Client: The target is a glutaredoxin domain-containing protein from Rhodosorus marinus.

Target sequence: MARQVERKDEESIEEWIERVVKENAVVVYSKTYCPYCTMAKNEISAVRDVAGFKGAVIFEIDRMRDGNRIQQALAKKTGRRTVPNVFVNGKSVGGGDDVVRLSRTHKLSPMIRDAVSAVSVSA

Starting antibody Fv: VH: QVQLVQSGAEVKKPGSSVKVSCKASGGNFSRYPISWVRQAPGQGLEWMGRIFPMYSTTNYAQKFQGRVTITADKSTSTAYMELSSLRSEDTAVYYCARQTYDREYEFLAIDYWGQGTLVTVSS VL: DIQMTQSPSSVSASVGDRVTITCRASQGISNGLAWYQQTPGKAPKLLIYAASVLHSGVPSRFSGSGSGTDFTLTISSLQPEDFATYYCQQLYGTTSTFGPGTKVDIK

A model of the two together, with the target as the first chain:
Amino acid sequence: MARQVERKDEESIEEWIERVVKENAVVVYSKTYCPYCTMAKNEISAVRDVAGFKGAVIFEIDRMRDGNRIQQALAKKTGRRTVPNVFVNGKSVGGGDDVVRLSRTHKLSPMIRDAVSAVSVSA
Amino acid sequence: QVQLVQSGAEVKKPGSSVKVSCKASGGNFSRYPISWVRQAPGQGLEWMGRIFPMYSTTNYAQKFQGRVTITADKSTSTAYMELSSLRSEDTAVYYCARQTYDREYEFLAIDYWGQGTLVTVSS
Amino acid sequence: DIQMTQSPSSVSASVGDRVTITCRASQGISNGLAWYQQTPGKAPKLLIYAASVLHSGVPSRFSGSGSGTDFTLTISSLQPEDFATYYCQQLYGTTSTFGPGTKVDIK
């Protein structure tokens, strides 16, 4: 089942964020040049032991017209005003340091497994 | 206090290769990209590529793609740049430089430079 | 790779002069631009990053402005130690690029 990750014409940025993080197991709001974003993306892509996980949905907001507005909306929603902003199972797990810590403490894969299951049930 | 110390000057023949080392101290080596930049006598700065040591991911300038290999050894906090098929036009000072990321402004900069390594290519 | 140009290629100026150097990117780079100063025989020195943020320890006579494709470095009152070559660098793309440089010489 292909899900539209792009913002729909009628969606506010806030509505779009709420929909995308709910509909997808892992979502990363990122900037292409940010090393903490690289850390988050690489740790998530290294998760290979979760059946049905096809990788994070990644938004490179430095390359998007509305990037600043998206970042402002994320700050309002999560209290985090910087990238990366990482969501697993619809919940903010923080930034790059947080994802690395979850990976190194062996918590990332179980969290992604739960997220994949939750998305499959909702679909 | 970050320091980058490079290997010494080299004289090379056309067609050979050179490998310049860059040992970092005073920082978290794995978390910061290391760039390589060269400058031919009387010429401008030329960015060659970078490595993010944590994941060994590289980016190369198009001009050097296929001739340059940048590597890192996290256990010794040392980056390496190897340039193959040397020509007289490759005579230059080669710098390693650490990219710093300002988390508040979310921007990269190069704020720590090695001392430079003169590579002379002559027959 | 994103191409960078600088203007002028060189300028002759006197102590106390206002010097303006421009840098243009071949595509939009937001504020992903840094300025460097280099004196002969030495490694470059960071002056400005994020187009306009003054690096620690850099005198306030240096300032940067611009976003998108057009950027400016200004030295409000040139000092003897400012005779050097100045480079812009884009750090927005997956690869990076320096401008060709602007040499500031004493008149």

Consultant: Every structure and binding outcome here is computed, not measured.

Client: Numbering sequentially along each chain, what does heavy-chain Y55S do?

Consultant: Tyr55 lies against target Thr38, Met39, Asn42 and Glu43, hydrogen bonding to Glu43 and the Met39 backbone. Predicted affinity falls sharply, and no reliable complex emerges. Serine is probably too short to cover this helical surface.

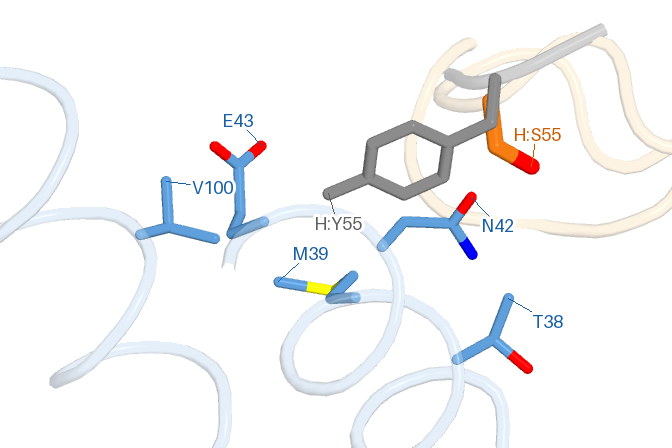
Heavy-chain Y55S overlaid on the parent pose near target Met39 and Glu43, with the old side chain gray, the new one orange and target residues blue. Dashes in these pictures mark polar contacts in a single prediction; the discussion ignores those that don't recur across predictions.

Client: What about heavy-chain Y101V with light-chain Y92Q and G93E?

Consultant: Tyr101, in CDR-H3, covers target Tyr33, Cys34, Pro35 and Tyr36. Tyr92 hydrogen bonds to target Arg63 and the Asp62 backbone, while Gly93 grazes Arg63. The calculation strongly disfavors this mutant and cannot place it confidently. Losing the rings may matter, but the substitutions cannot be separated.

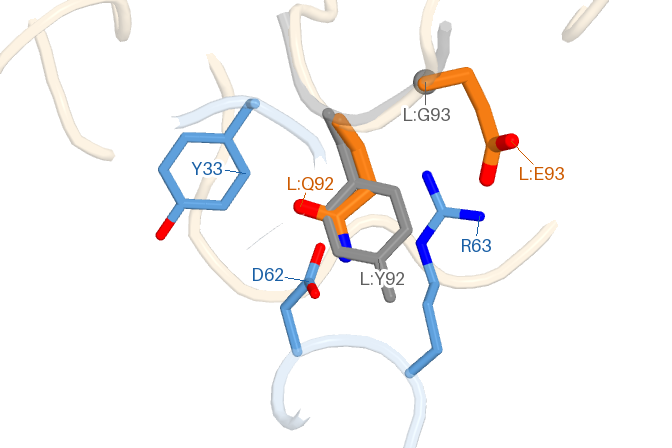
Light-chain Y92Q and G93E overlaid on the parent pose, with target Tyr33, Asp62 and Arg63.

Client: And heavy-chain Y101G with L108R?

Consultant: Tyr101 spans target Tyr33 through Tyr36, and Leu108 also leans on Tyr33. Predicted affinity drops steeply, leaving no dependable pose. Removing a ring and putting a charge in place of leucine could each spoil the packing.

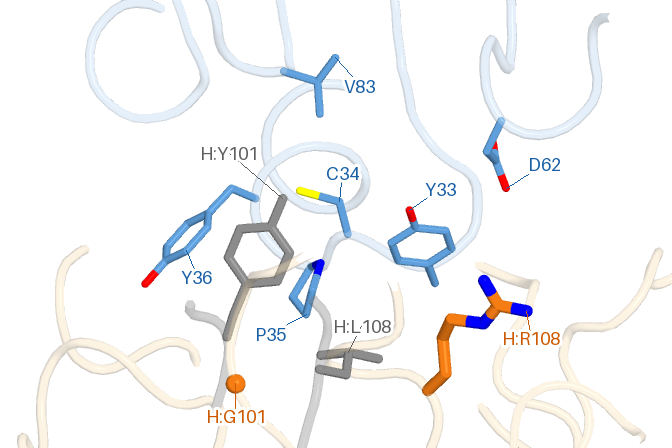
Heavy-chain Y101G and L108R beside target Tyr33 through Tyr36.

Client: How does heavy-chain Y32L fare?

Consultant: This CDR-H1 tyrosine has no consistent contact with the target. Predicted affinity rises, and the mutant becomes the parent sequence. Leucine makes no lasting contact either, so the contacts do not explain the gain.

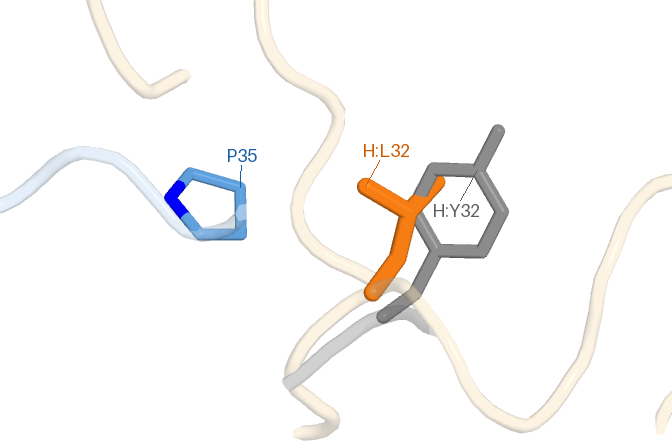
Heavy-chain Y32L with target Pro35.

Client: What happens with heavy-chain P33L and light-chain N31Y?

Consultant: Neither original residue touches the target consistently. The pair is strongly favored by the calculation, and both join the parent sequence. Leu33 now rests on target Pro35, Tyr31 makes no steady contact, and light-chain Tyr92 trades packing on target Arg63 for Tyr33. Added nonpolar contact with Pro35 is a plausible reason, though neither substitution is tested alone.

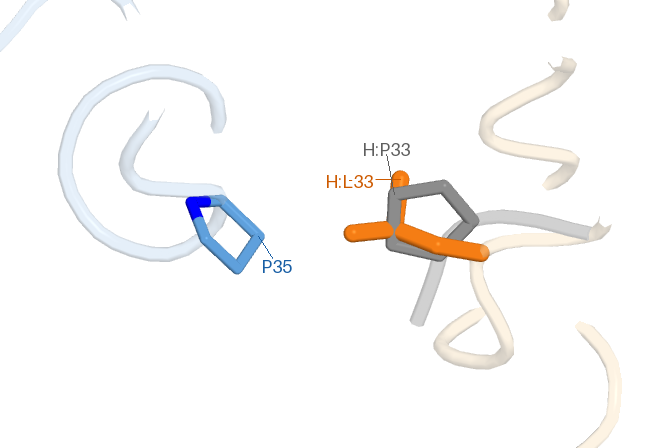
Heavy-chain P33L with target Pro35.

Client: What about light-chain Y92H?

Consultant: Tyr92 sits against target Tyr33 and Asp62, hydrogen bonding to the Asp62 backbone. Predicted affinity is essentially unchanged, so the parent sequence stays. Histidine only brushes those residues, suggesting that the tyrosine's contacts contribute little.

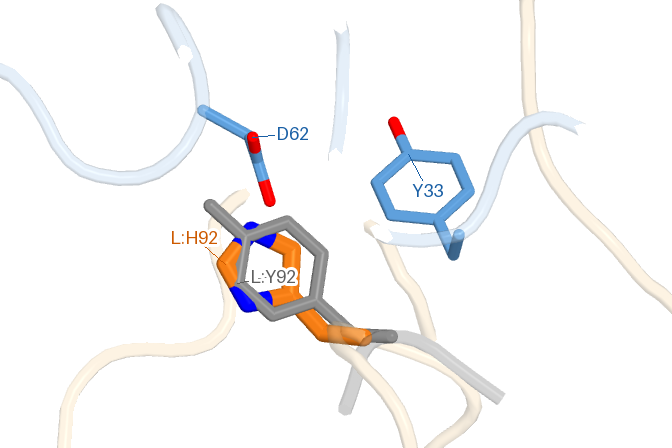
Light-chain Y92H with target Tyr33 and Asp62.

Client: And heavy-chain R31D?

Consultant: Arg31 forms a salt bridge with target Asp97, though it also lies near the positive Arg104. The calculation disfavors the substitution. Aspartate holds no stable contact, so the bridge apparently outweighs any repulsion from Arg104.

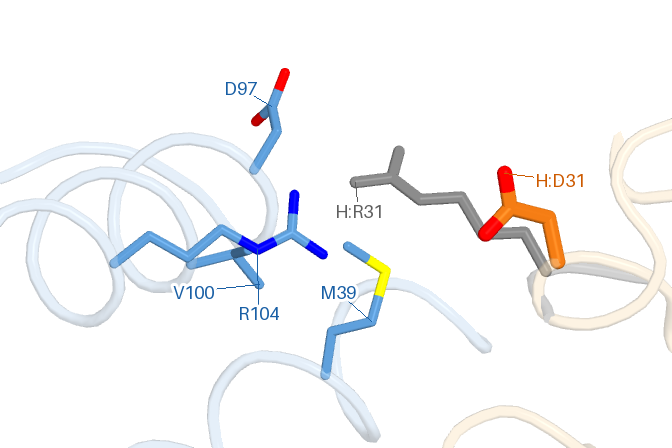
Heavy-chain R31D with target Met39, Asp97, Val100 and Arg104.

Client: How about heavy-chain Y101Q and L108I with light-chain T94S?

Consultant: Tyr101 covers target Tyr33 through Tyr36, Leu108 meets Tyr33, and Thr94 skims Arg63. There is a large fall in predicted affinity. The antibody shifts: Gln101 keeps only Tyr36, Ile108 loses contact, and Ser94 reaches Tyr33. Heavy-chain Arg103 gains a salt bridge to target Asp98 but nears Arg101, while the Arg31 bridge and Leu33 packing disappear. The CDR-H3 side chains may normally hold the orientation.

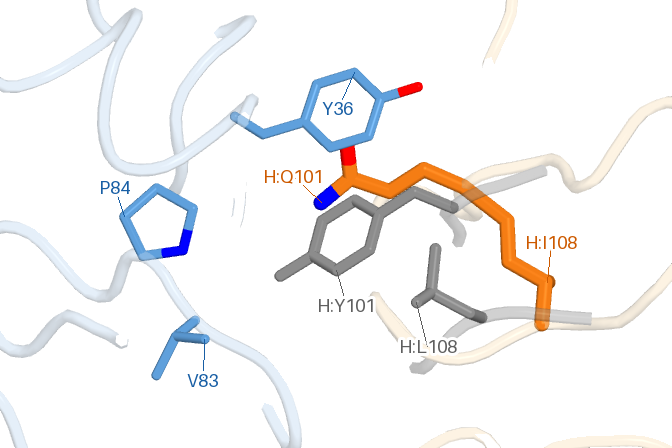
Heavy-chain Y101Q and L108I, with the parent overlaid on the new pose, near target Tyr36, Val83 and Pro84.

Client: What do heavy-chain Y101L and E104Q do?

Consultant: Tyr101 lies along target Tyr33 through Tyr36, whereas Glu104 hardly reaches Arg81. This mutant is heavily disfavored by the calculation, with no trustworthy pose. Since Glu104 is peripheral, the likelier cause is that leucine cannot replace a flat ring.

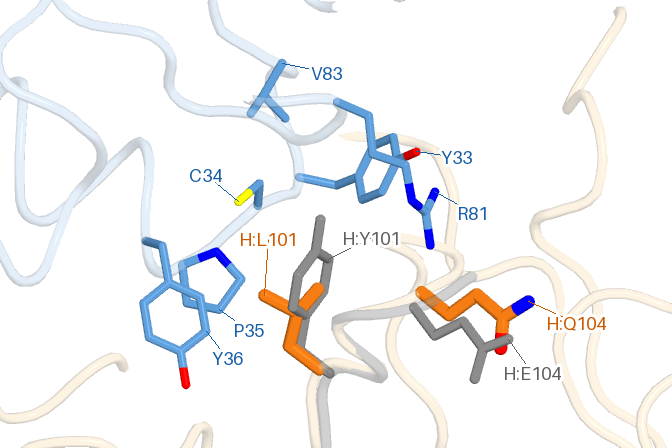
Heavy-chain Y101L and E104Q overlaid on the parent pose, with target Tyr33 through Tyr36 and Arg81.

Client: And heavy-chain F107Y?

Consultant: Phe107 rests against target Tyr33. Predicted affinity holds about level, and the parent sequence is retained. Tyrosine keeps that contact, and heavy-chain Met54 gains packing on target Met39. The added hydroxyl seems tolerated without helping.

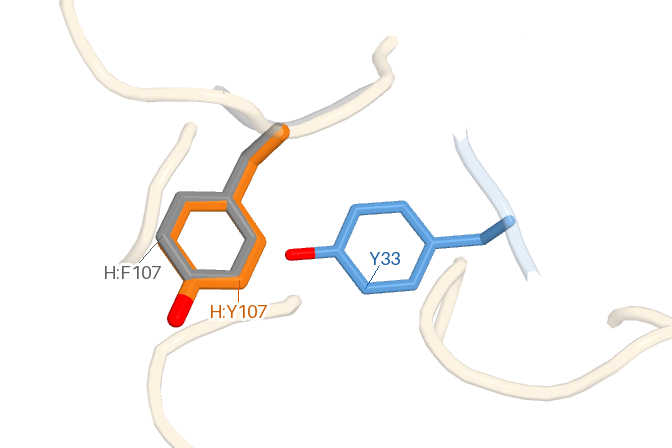
Heavy-chain F107Y with target Tyr33.

Client: What about heavy-chain Y101I with F107W?

Consultant: Both original rings touch target Tyr33, and Tyr101 continues along to Tyr36. Predicted affinity falls a long way, and the placement becomes uncertain. Branched isoleucine may fit poorly, or tryptophan may crowd its neighbors.

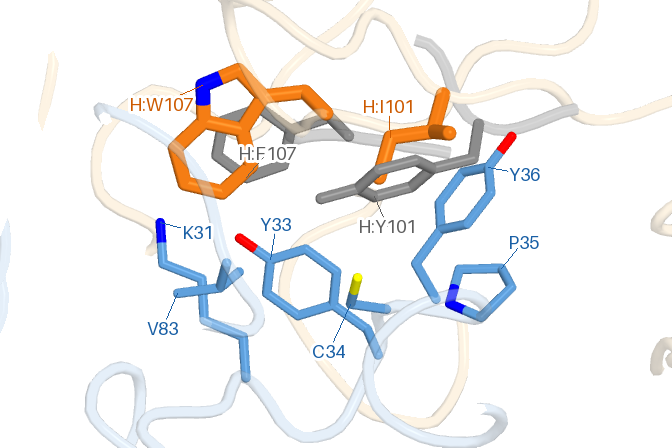
Heavy-chain Y101I and F107W with target Lys31 and Tyr33 through Tyr36.

Client: How do heavy-chain T57V and Y101F fare with light-chain Y92S?

Consultant: Thr57 grazes target Thr38, Tyr101 covers Tyr33 through Tyr36, and Tyr92 contacts Tyr33 and Asp62. The calculation favors this mutant, which becomes the parent sequence. Phe101 preserves the tyrosine's packing, suggesting that the ring matters and its hydroxyl is dispensable. Val57 brushes target Thr38 and Asn42, and Ser92 keeps only faint contact. Which substitution brings the gain is unclear.

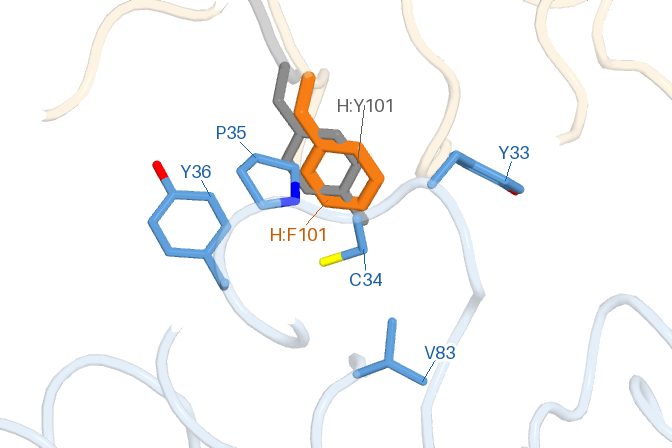
Heavy-chain Y101F with target Tyr33 through Tyr36 and Val83.

Client: What does heavy-chain E106K do?

Consultant: Glu106 makes a salt bridge with target Lys31, hydrogen bonds to Gln71 and the Val83 backbone, and lies against Thr82. Its own backbone bonds to Tyr33. Predicted affinity plunges, and no convincing complex forms. Lysine probably repels Lys31, and it cannot accept hydrogen bonds as a carboxylate does.

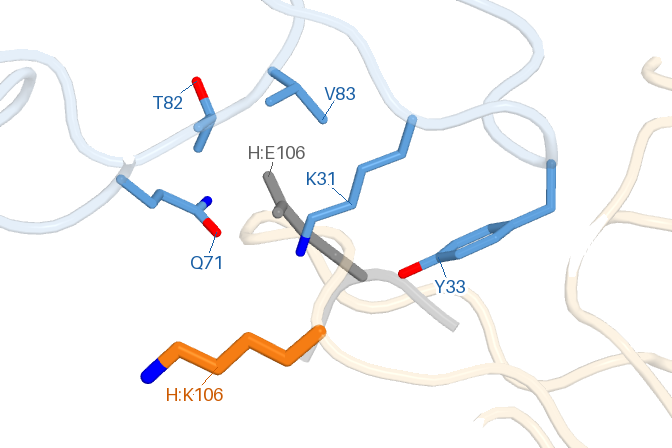
Heavy-chain E106K with target Lys31, Tyr33, Gln71, Thr82 and Val83.

Client: And heavy-chain L33N with E106W?

Consultant: Leu33 touches target Pro35, and Glu106 links Lys31, Gln71 and Val83. The pair is strongly disfavored by the calculation, with no settled pose. Bulky, uncharged tryptophan is unlikely to reproduce that polar network, and asparagine may also suit Pro35 less well.

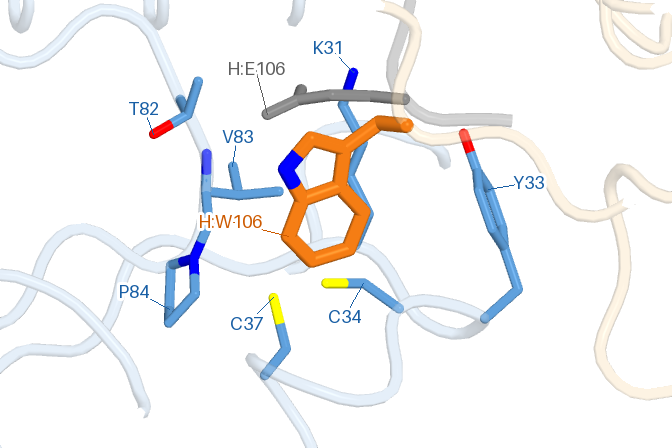
Heavy-chain E106W overlaid on the parent pose, with target Lys31, Tyr33, Thr82 and Val83.

Client: What about heavy-chain M54Y with E106H?

Consultant: Met54 only skims target Met39, Val100 and Arg104, while Glu106 holds its network around Lys31. Predicted affinity is much lower, and the binding mode is unresolved. The missing negative charge again looks responsible, although Tyr54 could contribute.

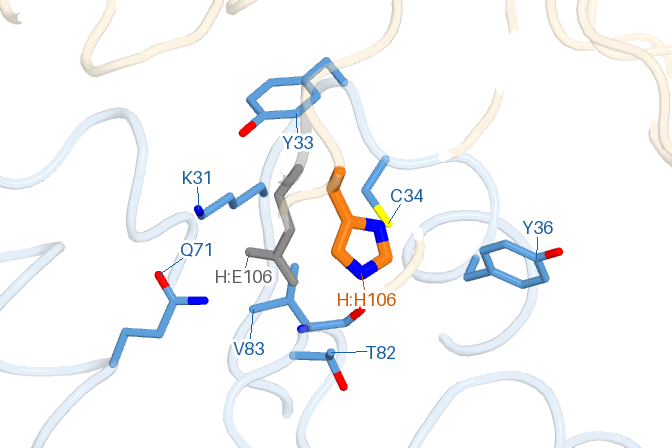
Heavy-chain E106H with target Lys31, Tyr33, Gln71, Thr82 and Val83.

Client: How about heavy-chain F52L with R103N?

Consultant: Phe52 nestles against target Pro35, Thr38 and Met39. Arg103 lies on Tyr36 and pairs with Asp97. The calculation strongly disfavors the combination and finds no reliable placement. Reduced packing, the lost charge, or both could be the cause.

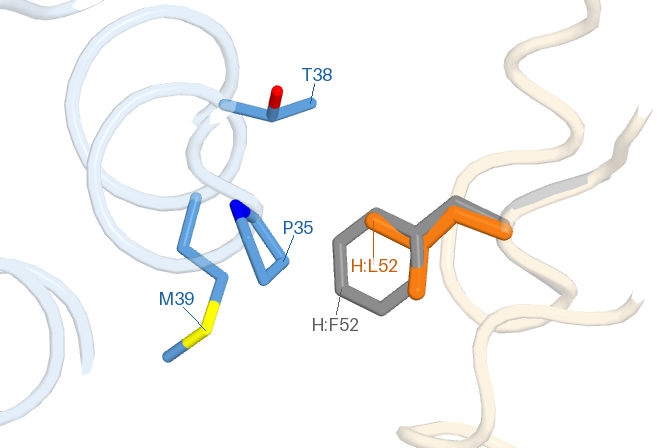
Heavy-chain F52L overlaid on the parent pose, with target Pro35, Thr38 and Met39.

Client: And heavy-chain L33E with Y55L?

Consultant: Leu33 contacts target Pro35, and Tyr55 covers Thr38, Met39, Asn42 and Glu43, hydrogen bonding to Glu43. Predicted affinity falls. Glu33 still meets Pro35, but Leu55 keeps only Thr38 and Asn42. Heavy-chain Phe52 also loses target Thr38, and light-chain Thr94 loses Thr32. As with serine, the missing tyrosine probably costs coverage and a hydrogen bond, though the new charge beside Pro35 may hurt too.

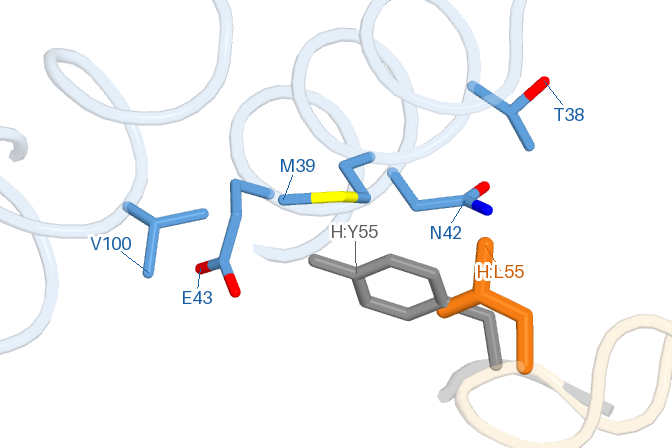
Heavy-chain Y55L with target Thr38, Met39, Asn42 and Glu43.

Client: Which design comes out best overall?

Consultant: The one carrying heavy-chain Y32L, P33L, T57V and Y101F with light-chain N31Y and Y92S. Its predicted affinity is far above the starting antibody's, and its interface is modelled with confidence.

Final sequence: VH: QVQLVQSGAEVKKPGSSVKVSCKASGGNFSRLLISWVRQAPGQGLEWMGRIFPMYSVTNYAQKFQGRVTITADKSTSTAYMELSSLRSEDTAVYYCARQTFDREYEFLAIDYWGQGTLVTVSS VL: DIQMTQSPSSVSASVGDRVTITCRASQGISYGLAWYQQTPGKAPKLLIYAASVLHSGVPSRFSGSGSGTDFTLTISSLQPEDFATYYCQQLSGTTSTFGPGTKVDIK

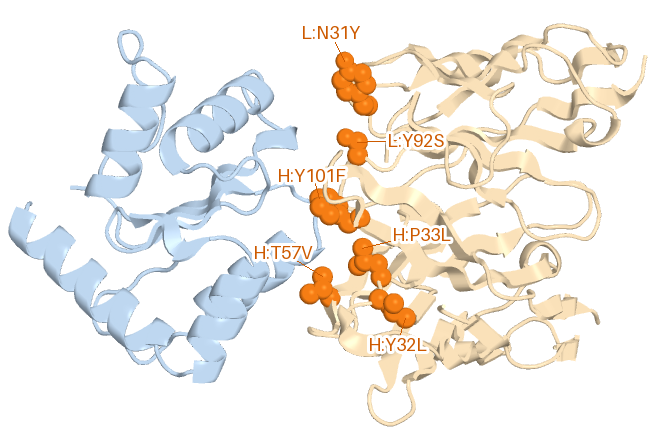
The final complex, with the target pale blue, the antibody pale orange and side chains that differ from the start as orange spheres.

Client: So what does this target want from a binder?

Consultant: The predictions favor a heavy-chain interface built around target Tyr33 through Tyr36. Heavy-chain position 101 appears to need an aromatic ring there, since every mutant without one is strongly disfavored, though always alongside other substitutions. Heavy-chain Leu108 and phenylalanine or tyrosine at 107 help cover target Tyr33. On the neighboring helix, the favored design uses heavy-chain Leu33 and Phe52 against Pro35, and Tyr55 to reach from Thr38 to Glu43.

The predictions also favor matched charges: heavy-chain Glu106 for target Lys31 and the nearby hydrogen-bond donors, and heavy-chain Arg31, probably with Arg103, for target Asp97. Light-chain position 92 looks more forgiving. On the heavy chain, avoid shrinking Tyr55, removing the ring at 101, replacing Glu106 or reversing the charge at 31.